The target is bacterial methylmalonyl-CoA mutase.

Target sequence: MELNKKIRVLLVSDSPGHATGYYVVGKGLREAGIEVILGGFQIPPQIVKSAVQEDVDFIGYRIMDGAPEILVPRLVELLKERSIRDIQIIVGGIIPPPIVPTLKGIGIEGIFTPGTKISDIVDYVRSHFDAGTSG

Starting binder: NNENLSEEDAKFVLENLKAVVKRYKKEYRPSKEETKEFIEKKAREYFGGRATPKKIYALKELKKLA

In silico complex, binder last:
Amino acid sequence: MELNKKIRVLLVSDSPGHATGYYVVGKGLREAGIEVILGGFQIPPQIVKSAVQEDVDFIGYRIMDGAPEILVPRLVELLKERSIRDIQIIVGGIIPPPIVPTLKGIGIEGIFTPGTKISDIVDYVRSHFDAGTSG
Amino acid sequence: NNENLSEEDAKFVLENLKAVVKRYKKEYRPSKEETKEFIEKKAREYFGGRATPKKIYALKELKKLA
């Protein structure tokens, strides 16, 4: 059985100020056997550079301060410009409901609000890693 | 931290910060001076501590919202 391929997640934040929930998510994912790179506060160009350097499967973009309708489309655009198709984006944090359709329209399916159980994020990552690898 | 941003990236950061300031104003109804202090804090967080030309320009644009 293929048990040794670890999913790699770059976890980043849109702000330096909301650290507690960020570390709790990171710890929970690691406890579930997910390889987590704690990237801290980054803007989209930095996130792409980090994601490539760390060879991640997912970017977890935790948005607590900024505007997701500005930040997320920029991240998607930058990945597309580099022809990067094997990195999936998960968006978390404070995402106003009217923005959700916009994010889904550019291909973001994993959107998680504050208070989401970490197990739900783990289940999402595992199921979409398997589907993404054509397994 | 972000003291060496490209022109394009600096404009992007400014656009995001305008939205952040507008939300702050709507939610907290701050005084003009409180808004200016908030703007200074956010510019330092996103552009860094050094007074670069991009940071100075962003501060001028953001303070128009105060």

All structures and outcomes here are computed predictions, not experimental measurements.

The first candidate, D9L, appears in this model to leave the binder far worse at binding the target. Asp9, on the binder's first helix, rests against target Pro45 and forms a salt bridge with Arg74. Leucine keeps Pro45 and adds target Ile43, but cannot pair with a charge, and binder Glu45 also slips off target Pro16. The extra hydrophobic contact apparently doesn't cover those losses, so the starting design remains the incumbent.

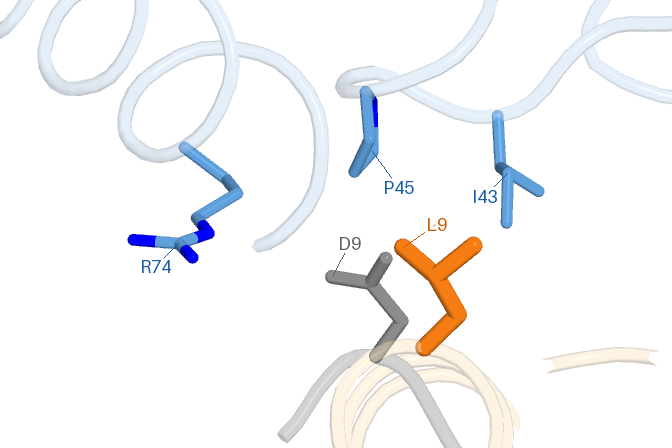
D9L with target Ile43, Pro45 and Arg74, showing the old side chain in gray, the new one in orange and target residues in blue. Each close-up shows one of several predicted models, with close polar atoms joined by dashes; some don't hold up in repeat predictions, and the text doesn't count them.

After E8I/Y46L, the binder is predicted to hold on far more loosely than the incumbent does. Binder Glu8 normally pairs with target Arg74, while Tyr46, on the second helix, lies against target Phe41 and hydrogen-bonds to Asp65 and the Asp14 backbone. Neither aliphatic replacement can make those polar interactions, but the candidate has no reliable docked structure, and the blame can't be divided.

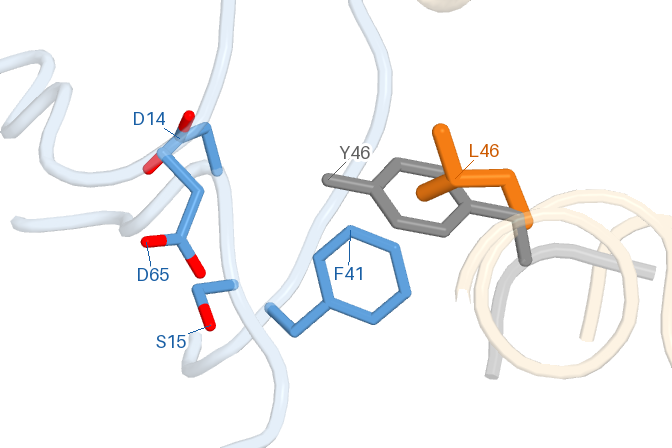
Y46L with target Asp14, Ser15, Phe41 and Asp65.

For this binder, N16L/V20P is expected to hinder binding severely. Binder Asn16 hydrogen-bonds to the backbone of target Ala67 and touches Leu71, while binder Val20 covers target Gly66. The mutant can't be placed with confidence. Leucine lacks a hydrogen-bonding side chain and proline tends to break helices, so either could be responsible.

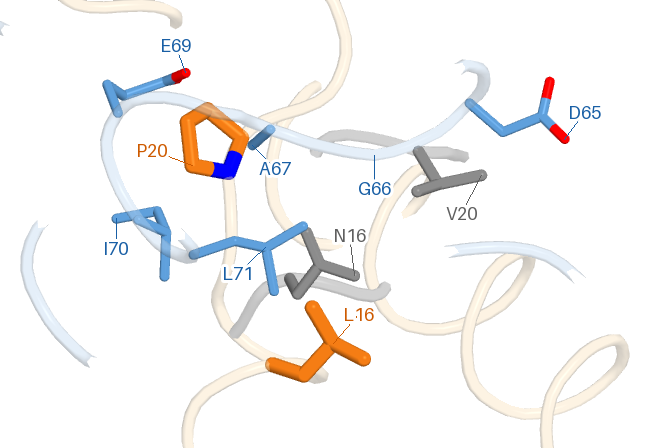
N16L/V20P with target Asp65, Gly66, Ala67, Glu69, Ile70 and Leu71.

In the model, E15D/E45W makes the binder better at binding, and it becomes the incumbent. Binder position 15 only grazes target Ile70 with either residue. Binder Glu45 touches target Pro16 but puts a negative charge near Asp65, whereas the neutral tryptophan spreads across Ser15, Pro16 and Asp65. Binder Tyr46 also gains target Ile43 and gives up its hydrogen bond to Asp65. The visible changes cluster around Trp45, but neither mutation is tested alone.

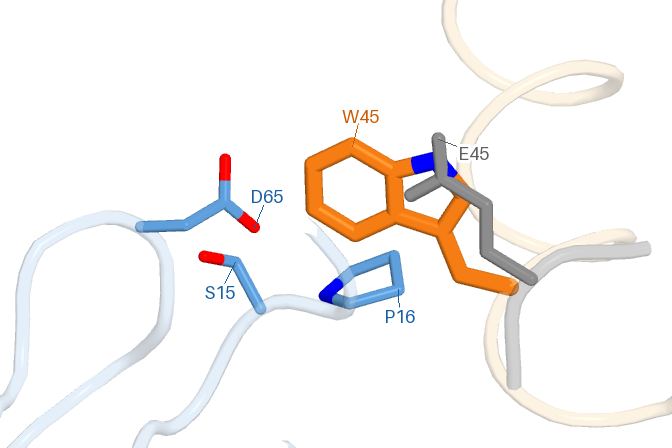
E45W with target Ser15, Pro16 and Asp65.

With V13I/N16T, the predicted grip is looser than the incumbent's. Binder Ile13 settles against target Ile43, which valine only brushes in the incumbent. Binder Thr16 keeps target Leu71 but loses the Ala67 backbone hydrogen bond, and binder Arg23 trades its bond to the target Asp65 backbone for a salt bridge with Glu69. The lost backbone bonds may outweigh the gains.

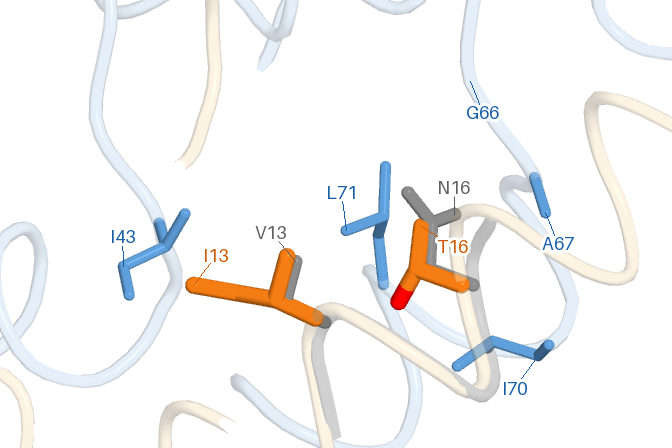
V13I/N16T with target Ile43, Gly66, Ala67, Ile70 and Leu71.

A19N/R23M is computed to hinder binding badly. Binder Asn19 makes fuller contact with target Ala67 and Ile70 than alanine does. However, binder Arg23 donates hydrogen bonds to the backbone of target Asp65 and Gly66, and methionine finds no lasting contact in its place. Binder Trp45 also loses Asp65. Removing the arginine is the likelier cause, though this pair can't establish that.

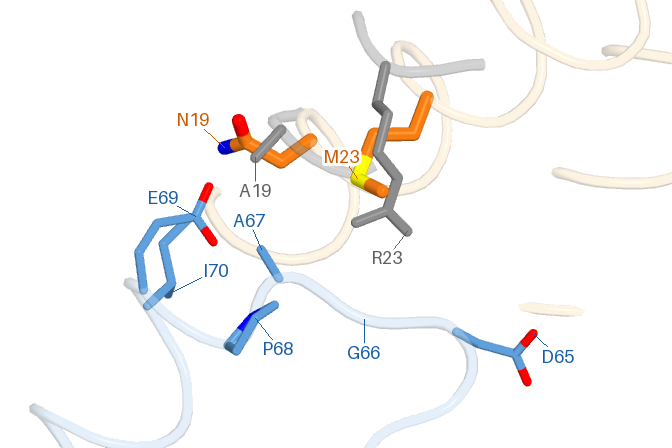
A19N/R23M with the target stretch from Asp65 to Ile70.

N2H/R23N appears to leave the modelled binder worse at binding. Asn2, in a binder loop, hydrogen-bonds to target Gln46, while histidine finds no stable partner. Binder Asn23 also fails to engage the target. It can donate hydrogen bonds, but is probably too short to reach the backbone that arginine does.

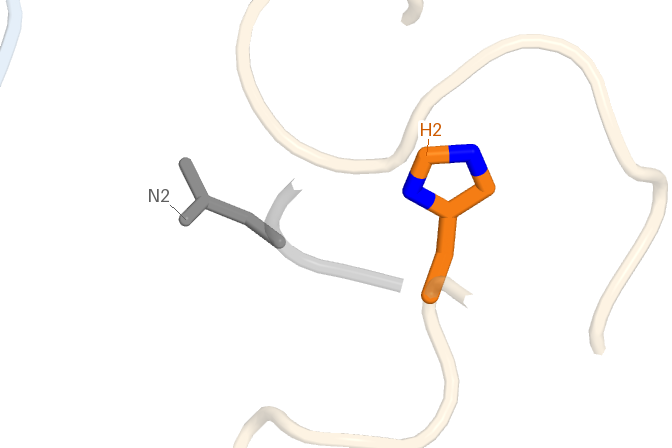
N2H, with the old binder laid onto the new pose and no target residue near enough to draw.

After Y46W, the binder is predicted to hold on more tightly, and this candidate takes over as incumbent. Tryptophan keeps tyrosine's contacts with target Phe41 and Ile43 and adds Gly66 and Leu71. It rests against target Asp14 instead of bonding to its backbone, and hydrogen-bonds to Asp65. The credit belongs to this one mutation, plausibly because the larger ring covers more of a partly hydrophobic surface.

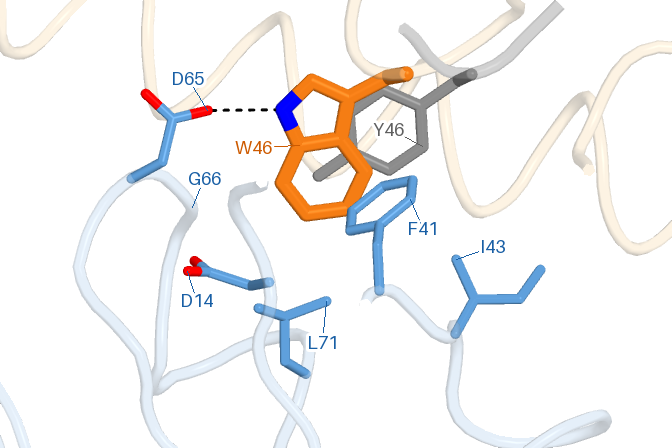
Y46W with target Asp14, Phe41, Ile43, Asp65, Gly66 and Leu71.

N16H/W45E helps predicted binding, so the incumbent now carries Asp15, His16 and Trp46, with the original Glu45 restored. Histidine preserves the hydrogen bond to the target Ala67 backbone, and its ring contacts Gly66, Ala67 and Ile70 as well as Leu71. Binder position 45 touches target Pro16 either way. Elsewhere, binder Lys42 loses its packing against target Asp65, and binder Trp46 loses Gly66 and its Asp65 hydrogen bond. Histidine's broader fit is a reasonable explanation, but it isn't isolated here.

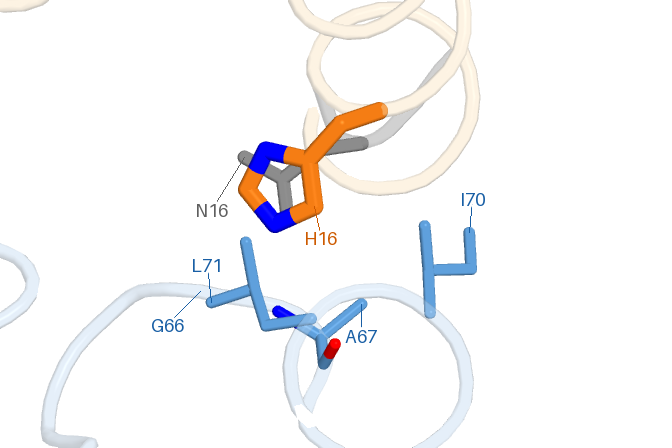
N16H with target Gly66, Ala67, Ile70 and Leu71.

In this model, F12L leaves the binder far worse at binding. Binder Phe12 sits among target Pro44, Ile70, Leu71 and Arg74. Leucine reaches only Pro44 and Arg74, and binder His16 loses Ile70 too. Being hydrophobic seems insufficient here without the ring's breadth to span the patch.

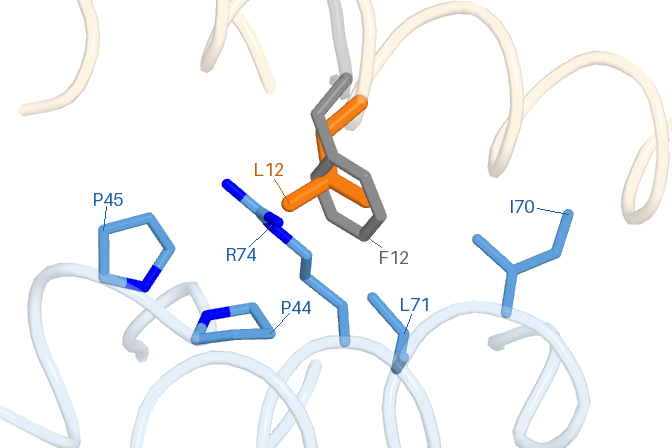
F12L with target Pro44, Pro45, Ile70, Leu71 and Arg74.

After N1S, the binder is expected to hold on about as tightly as the incumbent, which stays in place. The binder's terminal Asn1 only skims target Gln46, and serine makes no persistent contact, so there is presumably little to lose.

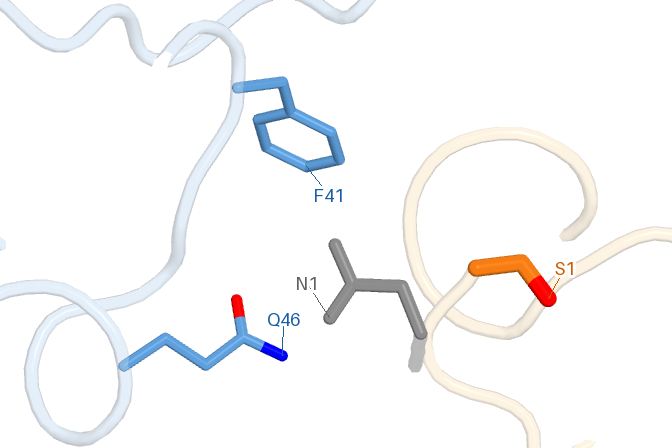
N1S with target Phe41 and Gln46.

For this binder, H16Y strongly hinders predicted binding. Tyrosine still touches target Ala67, Ile70 and Leu71, but loses Gly66 and the Ala67 backbone hydrogen bond. Binder Val20 comes off Gly66 as well. The longer side chain probably puts its donor in the wrong place and may push the helix away from this target loop.

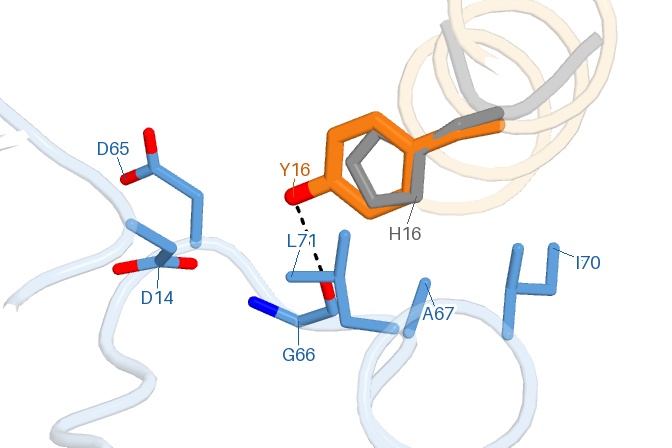
H16Y with target Asp14, Asp65, Gly66, Ala67, Ile70 and Leu71.

R23V makes the modelled binder far worse at binding. The hydrogen bonds to the backbone of target Asp65 and Gly66 disappear, and the short, nonpolar valine offers no regular contact in return. This single mutation supports the idea that losing Arg23 also hurts the methionine and asparagine candidates.

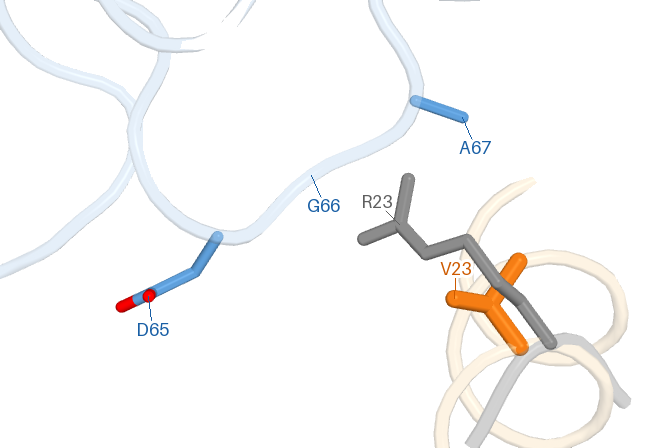
R23V with target Asp65, Gly66 and Ala67.

Following D15E/E45W, the computed hold is looser than the incumbent's. Binder position 15 goes from no consistent contact to grazing target Ile70, and binder Trp45 adds target Asp65 to the existing Pro16 contact. These contacts don't explain the decline. Trp45 appears earlier in a favorable pair, so its value may depend on its neighbors, or Asp15 may matter more than its contacts suggest.

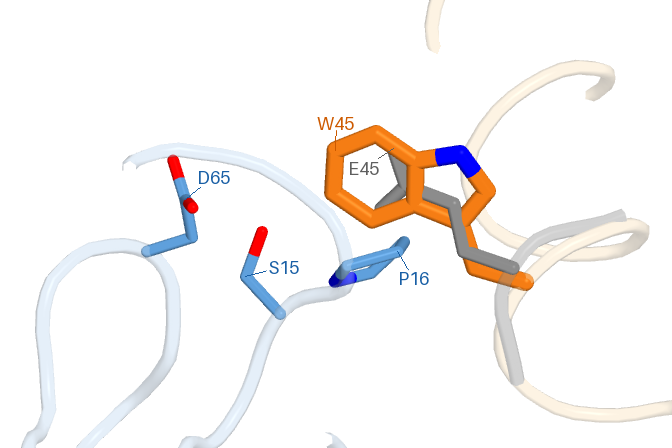
E45W beside target Ser15, Pro16 and Asp65.

F12Y/E45D is predicted to hinder binding greatly. Binder Tyr12 gains a hydrogen bond to the target Ile70 backbone and still touches Ile70 and Arg74, but loses Pro44 and Leu71. Binder Asp45 retains target Pro16. That points tentatively to position 12, where accommodating a hydroxyl may pull the ring out of its hydrophobic seat.

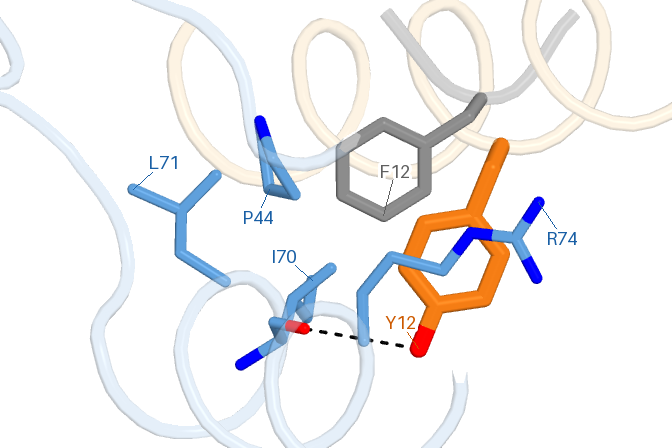
F12Y with target Pro44, Ile70, Leu71 and Arg74.

In this model, F12E/H16F appears to leave the binder far worse at binding. Binder Glu12 forms a salt bridge with target Arg74 and touches Ile43 and Pro45, abandoning Pro44, Ile70 and Leu71. Binder Phe16, like tyrosine, loses target Gly66 and the Ala67 hydrogen bond. Binder Arg23 gains a salt bridge with target Glu69, but binder Glu8, Asp9 and Val20 lose their links to Arg74, Pro45 and Gly66, respectively. The new charge pairs seem a poor trade for so much disruption along the helix.

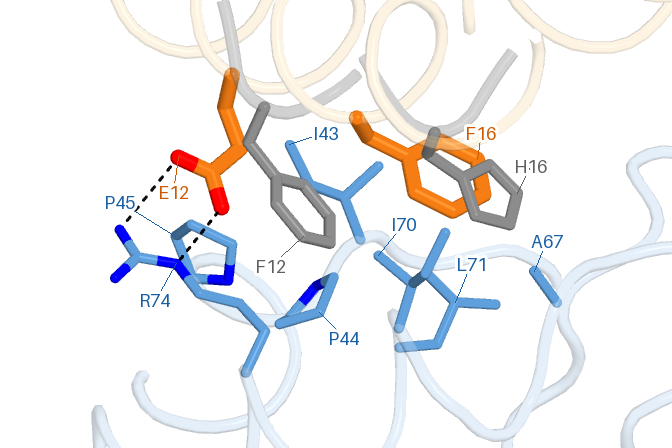
F12E/H16F with target Ile43, Pro44, Pro45, Ala67, Ile70, Leu71 and Arg74.

The best design overall is the incumbent established by N16H/W45E. It differs from the start by E15D/N16H/Y46W, has a confidently modelled interface, and is predicted to bind far better than the starting binder.

Final binder: NNENLSEEDAKFVLDHLKAVVKRYKKEYRPSKEETKEFIEKKAREWFGGRATPKKIYALKELKKLA

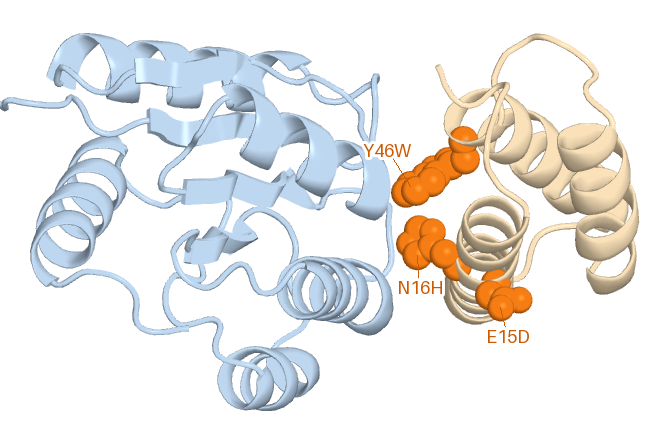
The final complex, with the target in pale blue, the binder in pale orange and the side chains changed by E15D/N16H/Y46W as orange spheres.

Against this target, the predictions favor well-fitted rings combined with hydrogen bonds to the backbone of its Asp65 to Ala67 loop. On the binder, that means phenylalanine at 12 to span target Pro44, Ile70, Leu71 and Arg74, and tryptophan at 46 to cover Asp14, Phe41, Ile43 and Leu71. Binder position 16 suits a compact donor such as histidine that can reach the Ala67 backbone, while 23 suits arginine's long reach to Asp65 and Gly66.

Around that core, the favored design keeps salt bridges from binder Glu8 and Lys42 to target Arg74 and Asp65, and binder Asp9, Val13 and Val20 lie against target Pro45, Ile43 and Gly66. Binder position 1 tolerates serine, while the separate roles of 15 and 45 remain unresolved. The predictions argue against leucine at 9, smaller or more polar residues at 12, shorter side chains at 23, and anything at 16 that gives up the backbone hydrogen bond.